# Interface mutations in a minibinder against RNA polymerase IV subunit 7

Target, DNA-directed RNA polymerase IV subunit 7 from Arabidopsis thaliana: MFIKVKLPWDVTIPAEDMDTGLMLQRAIVIRLLEAFSKEKATKDLGYLITPTILENIGEGKIKEQTGEIQFPVVFNGICFKMFKGEIVHGVVHKVHKTGVFLKSGPYEIIYLSHMKMPGYEFIPGENPFFMNQYMSRIQIGARVRFVVLDTEWREAEKDFMALASIDGDNLGPF

Starting minibinder, 90 residues: PLSKKELAIKLLKKIGAEEEEIDLMIKYAGETVKAKSESEENEARKKLKKYINKLELMLARQPGDDEKLEKLNEAIDSLMDEFKAEKAKQ

Modelled complex:
Amino acid sequence: MFIKVKLPWDVTIPAEDMDTGLMLQRAIVIRLLEAFSKEKATKDLGYLITPTILENIGEGKIKEQTGEIQFPVVFNGICFKMFKGEIVHGVVHKVHKTGVFLKSGPYEIIYLSHMKMPGYEFIPGENPFFMNQYMSRIQIGARVRFVVLDTEWREAEKDFMALASIDGDNLGPF
Amino acid sequence: PLSKKELAIKLLKKIGAEEEEIDLMIKYAGETVKAKSESEENEARKKLKKYINKLELMLARQPGDDEKLEKLNEAIDSLMDEFKAEKAKQ
């Protein structure tokens, strides 16, 4: 789900930008946007989507070695993180006989095991899919409503994975 | 020739399950099949699924490497089949 966060941040402004006459607030916002574009996700906040509101700018401090000015800032932003028990929509992008992999927003590794697809059978072929007795298909491109069973932060990749299930009321392809 | 239980143990070891985890999965698979009430069955099945989910998190790290996920599924099916056959003889 999307999460509103309130974060402290130390923004460093080069002395040359201060000499150009740029408004301090504008320079800080530009640096904040740059930082968000470089960082994909964090373990605690999930995926960083956008900063929204700059609440305050603290007193600047001059860095001895560079002459740069560091400002303590507090801002609000939006993050995206999946939680256990959450109902989520995703799109199938890979099919194996064991299950399917889904994508949902910034989450690219979401595994839905065949063991969590009651009533579905694997249909092999050049374009494999899963199908139930009502002829509903789970295939590449299918939109699926699922429950999040668990999530895991992957430190090496700096991203998340999730386990999905469609075992429950009103879950599955739609 | 290996029994279905022995095959399941071999497969679970190949995918990296620890011996204590394998013993508990065997125990809970048996309790699931041999349960005398729906409540007992659901509780045992929940405990078994907890270990299955842990192994899926370990194994589903990359799209496209499904060999170990296949071994996991085959192991679970083999355990359930063994206990179902035992129950049917009673």
């Amino acid at each position: 789900m999307f999460i509103k966060v309130k974060l402290p941040w130390d923004v460093t402004i080069p002395a040359e930008d201060m000499d150009t006459g740029l408004m301090l607030q504008r320079a800080i916002v530009i640096r904040l946007l740059e930082a968000f574009s470089k960082e994909k996700a964090t373990k605690d906040l999930g995926y960083l989507i956008t900063p929204t509101i700059l609440e305050n700018i603290g007193e600047g401090k001059i860095k001895e070695q560079t002459g740069e000015i560091q400002f303590p800032v507090v801002f609000n932003g939006i993050c995206f993180k999946m939680f256990k028990g959450e109902i989520v929509h995703g799109v199938v992008h890979k099919v194996h006989k064991t299950g399917v992999f889904l994508k949902s927003g910034p989450y690219e590794i979401i595994y839905l095991s065949h063991m969590k697809m009651p009533g579905y059978e694997f249909i092999p072929g050049e374009n494999p899919f899963f199908m139930n007795q009502y002829m509903s298909r789970i295939q590449i491109g299918a939109r699926v409503r699922f429950v999040v069973l668990d999530t895991e932060w992957r430190e090496a990749e700096k991203d998340f994975m999730a386990l999905a299930s469609i075992d429950g009321d009103n879950l599955g392809p739609f | 020739p290996l029994s279905k239980k022995e095959l399941a143990i071999k497969l679970l070891k190949k995918i990296g399950a620890e011996e204590e985890e394998i013993d508990l999965m065997i125990k809970y698979a048996g309790e699931t099949v041999k349960a005398k009430s729906e409540s007992e069955e659901n509780e045992a099945r929940k405990k078994l699924k907890k270990y299955i989910n842990k192994l899926e998190l370990m194994l589903a790290r990359q799209p496209g490497d499904d060999e170990k996920l296949e071994k996991l599924n085959e192991a679970i099916d083999s355990l359930m089949d063994e206990f179902k056959a035992e129950k049917a003889k009673q």

The site was a set of target strands and the loops beside them. Target F101, Y111, M161 and L163 formed a largely hydrophobic surface, bordered by H96, K97, S113, K116 and other polar residues. The binder met it with helix 3, helix 4 and the loop between them. On helix 3, binder L57 and A60 lay against the strands, while binder N53 and E56 made polar contacts with target K116. On helix 4, binder D66, L69 and E70 faced the target stretch from H96 to T98.

All structures and outcomes came from a structure prediction model rather than experiment, and real binding may differ. Each mutant was made from the best design so far, the incumbent, and compared with it.

## The connecting loop and its flanking helices

The N53Q, D66Y and N73M mutant was predicted to bind about as well as the starting design, which remained the incumbent. Binder N53 had hydrogen-bonded to target K116 and touched L163, whereas Q53 simply rested against target K116 and L149. Binder Y66 stayed against target H96 but gave up the hydrogen bond to it, reaching F101 and the backbone of G99 instead. Binder M73 settled on target T98, which N73 had only grazed. Added packing may have offset the altered hydrogen bonding, but the separate effects were unresolved.

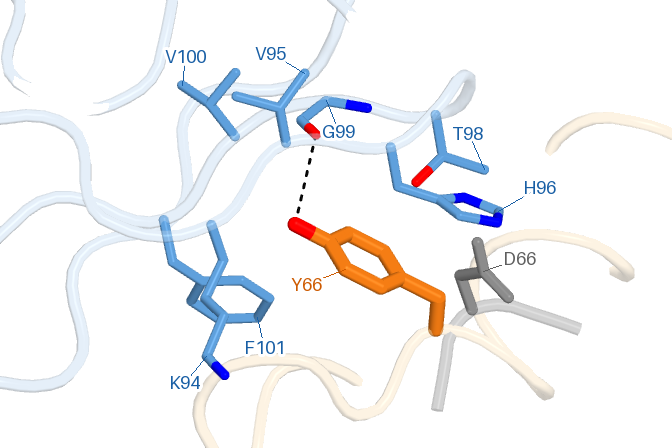
Binder D66Y near target H96, G99 and F101, with the old side chain in gray, the new one in orange and target residues in blue. In every panel, a dashed line is a polar contact in that particular model; the text counts only contacts that most of the models share.

Here P63D sharply lowered predicted binding, and the mutation was dropped. Binder P63, in the connecting loop, had rested on target F101. With aspartate there, the binder could not be placed reliably on the target. Proline both restricts the backbone and offers a nonpolar ring, so a charged, more flexible replacement may have disturbed the loop or its fit against the aromatic surface.

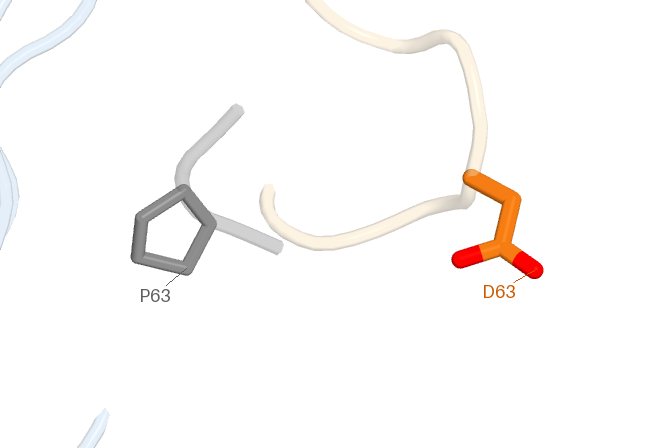
Binder P63D, with the old binder laid onto the new pose and no target residue near enough to draw.

The D66E mutant was compared with the incumbent, and its predicted binding was judged better. Binder D66 had touched and hydrogen-bonded to target H96. E66 kept the packing, lost that hydrogen bond and formed a salt bridge with target K94. Glutamate carries the same charge on a side chain one methylene longer, which may have let it sit more comfortably along this basic edge. D66E was carried forward.

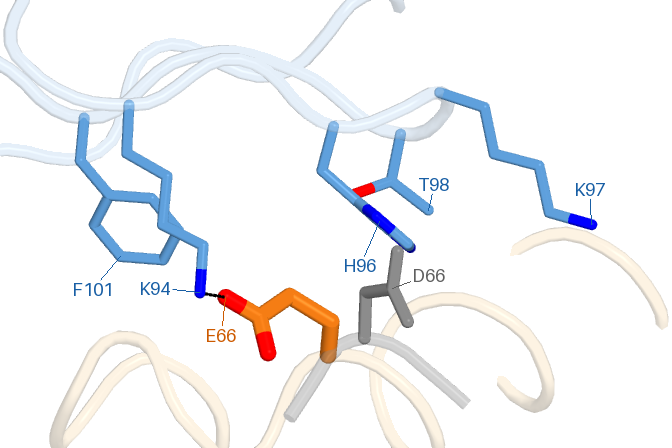
Binder D66E beside target K94, H96 and K97.

## Charged positions around the interface

With R61Q, E70H and N73Q, modelled binding came out far weaker than for the incumbent, and the mutant was discarded. Binder R61 had formed a salt bridge with target E152 and a backbone hydrogen bond to R154. Q61 hydrogen-bonded to target E152 and lay against R154 and M161. Binder E70 had engaged target H96, K97 and T98, with a hydrogen bond to H96 and a salt bridge to K97, but H70 merely touched K97. Binder Q73 gained hydrogen bonds to target S113 and the T98 backbone.

Elsewhere, binder E67 gained a salt bridge to target K97, and binder K49 lost its own to target D167. Removing the acid at binder position 70 was a plausible cost, although this mutant could not assign the loss to any one mutation.

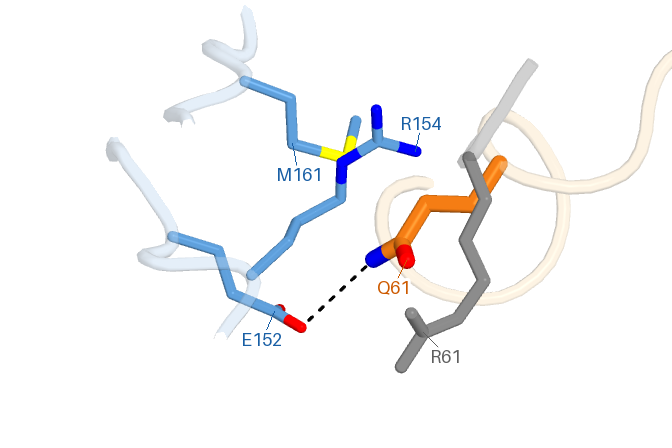
Binder R61Q with target E152, R154 and M161.

The E56Y, G64D and E70Q mutant was expected to bind far worse and was not kept. It yielded no dependable pose, so only the former contacts could be read. Binder E56 had lain against target Y111 and L163, with a hydrogen bond to S113 and a salt bridge to K116. A bulky, neutral tyrosine would probably struggle to reproduce that arrangement. However, binder G64, which had only brushed target K94, also lost the backbone freedom of glycine, and binder position 70 lost its charge.

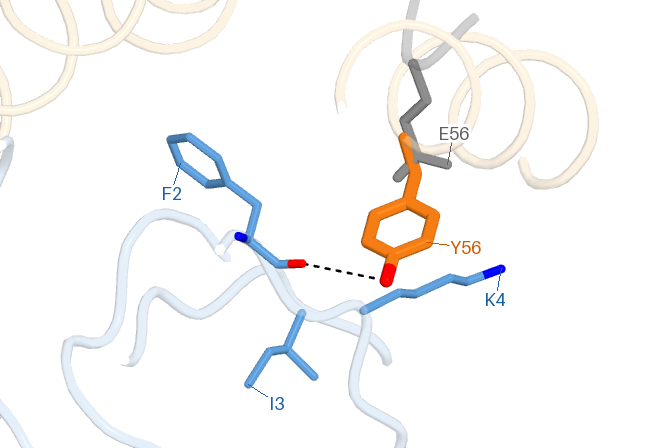
Binder E56Y, with the old binder laid onto the new pose and target F2, I3 and K4 drawn.

Here E70Q alone lowered computed binding, so E70 was retained. Binder Q70 still touched target K97 but lost the salt bridge to it, along with the contacts to H96 and T98. The salt bridge from binder K49 to target D167 also disappeared. Because glutamine is close to glutamate in size, the result suggested that negative charge mattered beside target H96 and K97.

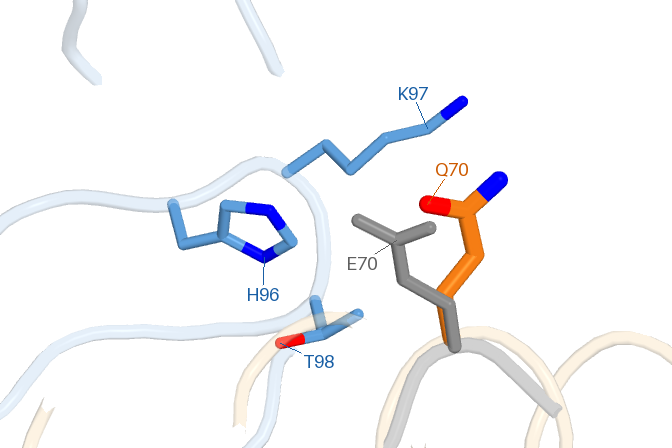
Binder E70Q facing target H96, K97 and T98.

The E56Y, P63T and E70L mutant was assessed against the incumbent, and its modelled binding was judged far worse. Again the binder's placement was uncertain. The mutations removed the binder carboxylates that had paired with target K116 and K97, as well as the loop proline, which in this incumbent touched target K94. Each position had already been altered in a poorly ranked mutant, so any or all could have contributed. None was carried forward.

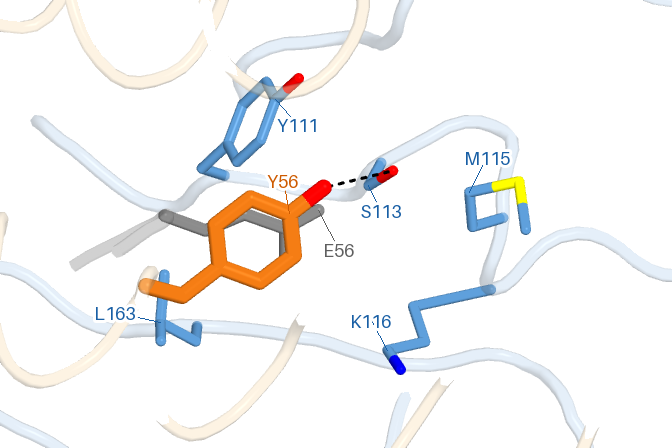
Binder E56Y among target Y111, S113, M115, K116 and L163.

With D65N, predicted binding came out about equal to that of the incumbent, which stayed in place. Neither side chain at this binder loop position made a lasting target contact. Binder N73 and I76 gained contact with target M115, while binder K49 lost its salt bridge and binder E70 its packing against target H96. The charge at position 65 appeared to matter little.

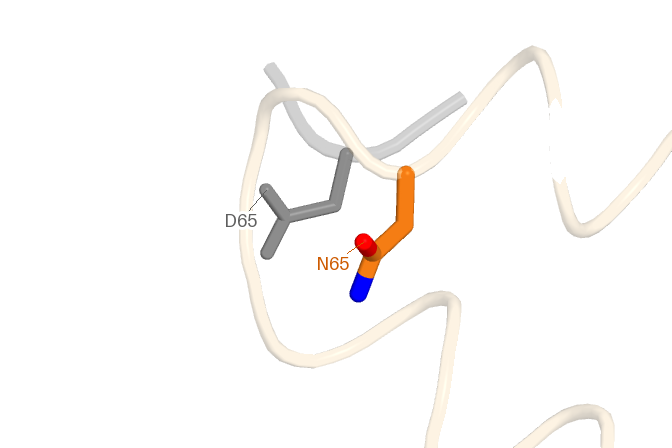
Binder D65N, with no target residue close enough to be shown.

## The hydrophobic patch and the margin of helix 4

The K13R, A60I and R61Q mutant was predicted to bind the target better, and it became the incumbent. Binder A60 had touched target F101 and Y111, and the larger I60 kept those contacts while also reaching M161. Binder Q61 replaced the salt bridge to target E152 with a hydrogen bond and lay against R154 and M161. Binder position 13, on helix 1, had no persistent target contact before or after.

The gain came despite loss of the binder K49 salt bridge and of the hydrogen bond from binder E70 to target H96. Fuller coverage of the hydrophobic patch by isoleucine was a reasonable explanation, but no mutant isolated it, and all three mutations went forward together.

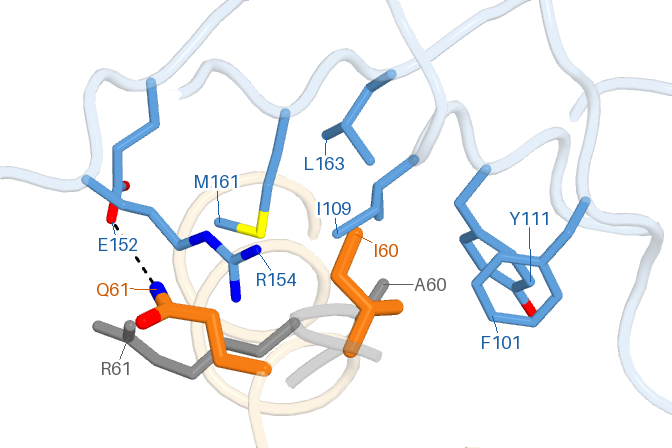
Binder A60I and R61Q against target F101, Y111, E152, R154 and M161.

Here N73D, I76V and D77E kept predicted binding steady, and the incumbent was unchanged. Binder N73 had touched target M115, whereas D73 touched target T98 and hydrogen-bonded to H114. Binder positions 76 and 77 made no sustained target contact in either form. The polar contacts of binder K49 and E70 returned without evident benefit.

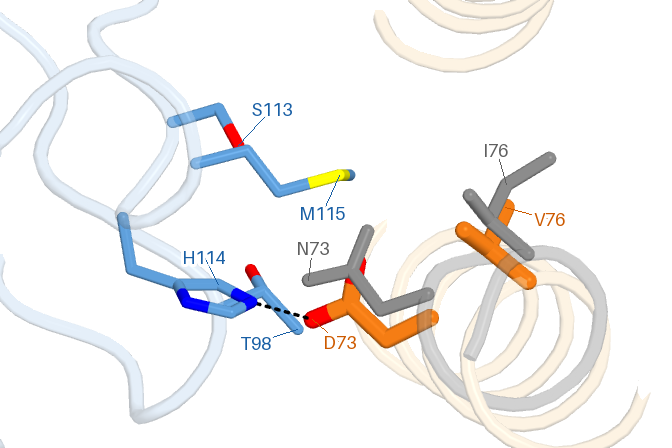
Binder N73D and I76V, shown with target T98, S113, H114 and M115.

The single N73D mutant was set against the incumbent, and its computed binding was judged equivalent. Binder D73 exchanged the contact with target M115 for packing and a hydrogen bond at H114. A hydrogen bond at an interface margin often replaces one to water, which may explain the lack of a net gain. N73 was kept.

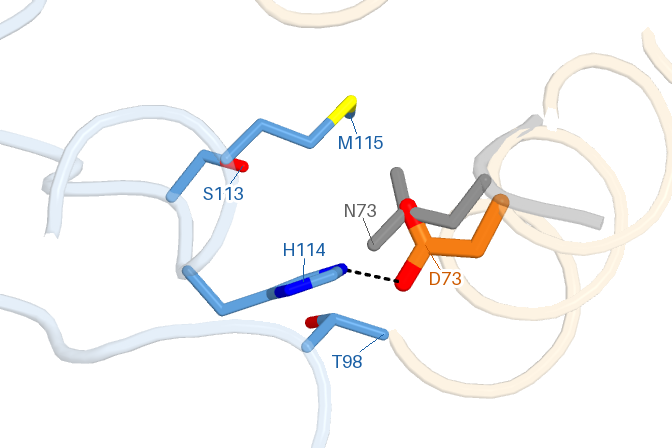
Binder N73D near target T98, S113, H114 and M115.

## The turn between helices 3 and 4

With the reversion E66D, modelled binding came out weaker than for the incumbent, and E66 stayed. In this incumbent, binder E66 only rested against target H96. D66 did so too, and added a backbone hydrogen bond to target H96 and a salt bridge with K94. The contacts therefore did not explain the loss. Glutamate was preferred to aspartate in both backgrounds, but a salt bridge to target K94 could not by itself be the reason.

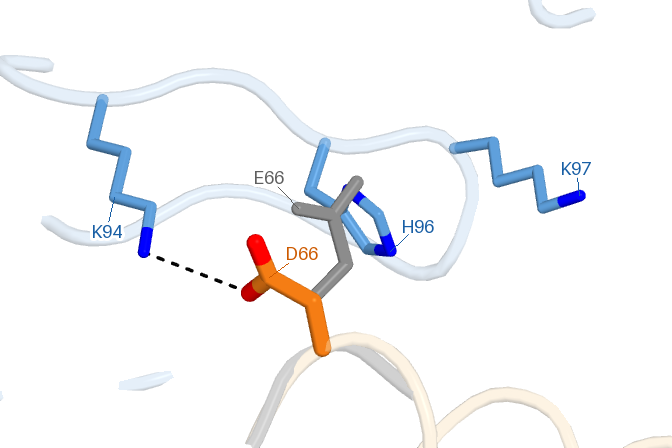
Binder E66D alongside target K94, H96 and K97.

The Q61N mutant was expected to bind about equally well and was not adopted. Binder Q61 had hydrogen-bonded to target E152 and touched R154 and M161. The shorter N61 hydrogen-bonded to target R154 instead and stayed against M161. Either amide seemed able to find a polar partner here.

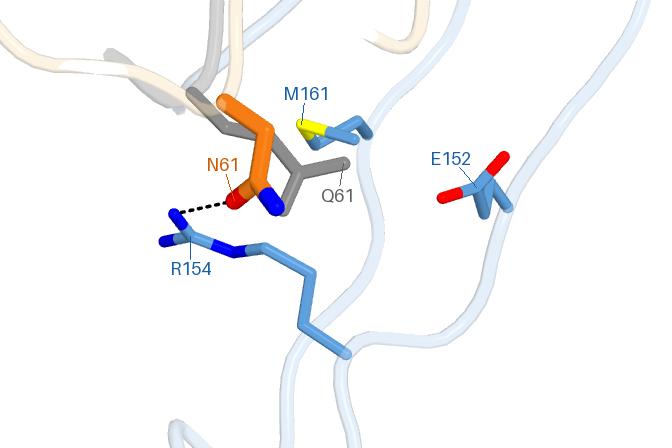
Binder Q61N next to target E152, R154 and M161.

Here D65F lowered predicted binding, and the mutation was set aside. Binder D65 had only skimmed target F101, whereas F65 packed against it, and binder K49 regained its salt bridge with target D167. These added contacts did not account for the outcome. Since asparagine had been tolerated, the cost more plausibly came from placing a large hydrophobic ring in the loop than from losing the charge.

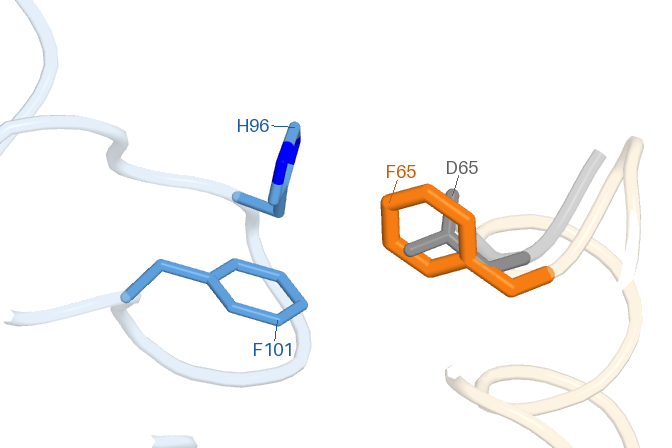
Binder D65F with target H96 and F101.

## Helix 3 along the target strands

The L57M mutant was compared with the incumbent, and its predicted binding was judged slightly better. Binder L57 had lain against target D150, E152, M161 and L163. M57 preserved those contacts and extended to target T151. The longer, unbranched methionine may have followed the strand surface a little more closely. L57M was carried forward.

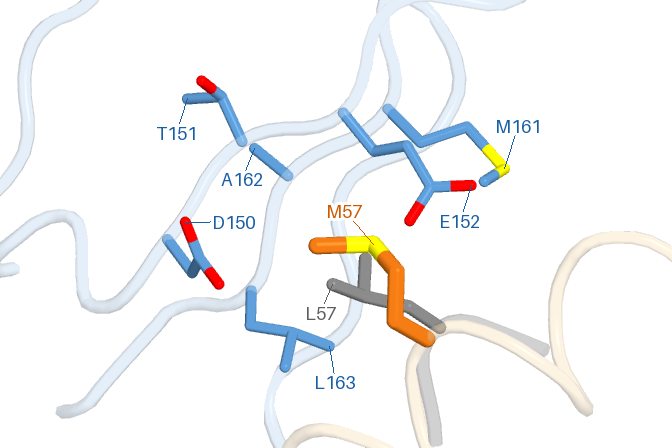
Binder L57M over target D150, T151, E152, M161 and L163.

With N53E, computed binding came out far weaker than for the incumbent, and N53 was retained. Binder N53 had hydrogen-bonded to target K116 and touched L163. E53 formed a salt bridge with target K116 and added contacts with S113 and M115, but the pose shifted. Binder E56 lost its own salt bridge to target K116 and its contact with L163. Binder M57 parted from target D150, which paired with binder K50 instead. The new acid may have competed with binder E56 for the same lysine and drawn helix 3 out of position. The similarly sized but neutral Q53 had been tolerated, although only alongside other mutations.

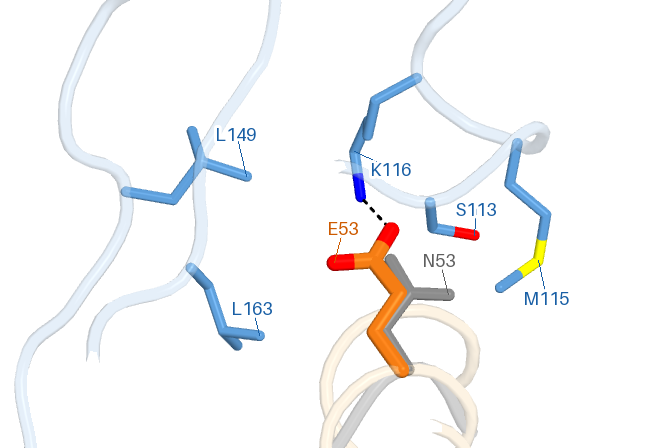
Binder N53E amid target S113, M115, K116, L149 and L163.

## The interface as a whole

The best design carried K13R, L57M, A60I, R61Q and D66E. It was predicted to bind far better than the starting design, and its interface was modelled with confidence.

Final sequence: PLSKKELAIKLLRKIGAEEEEIDLMIKYAGETVKAKSESEENEARKKLKKYINKLEMMLIQQPGDEEKLEKLNEAIDSLMDEFKAEKAKQ

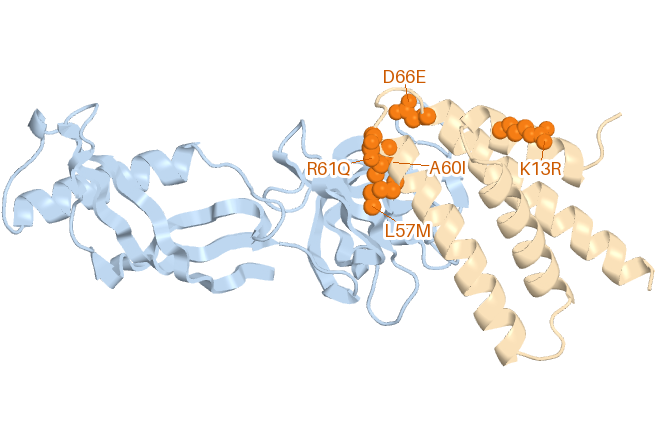
The whole final complex, with the target in pale blue, the binder in pale orange and side chains that differ from the start as orange spheres.

The predictions favored a binder that laid nonpolar side chains across the target strands. Methionine at binder position 57, over target M161 and L163, had a slight edge on leucine. Isoleucine at binder position 60 covered target F101, Y111 and M161, although its benefit was seen only in combination. Binder I52 against target M115, and binder L69 against target T98 and Y111, completed the packing but were never varied.

Around that core, the predictions favored a neutral amide at binder position 53 beside glutamate at 56, which engaged target S113 and K116. Near target H96 and K97, glutamate ranked above aspartate at binder position 66 and above glutamine at 70. Proline was preferred at binder position 63, either amide served at 61, and 73 was tolerant.

The predictions disfavored glutamate at binder position 53, aspartate at 63, phenylalanine at 65 and loss of the charge at 70, as well as both combinations containing E56Y. An added salt bridge or aromatic contact was a poor guide to predicted binding, particularly when it displaced an interaction already in place.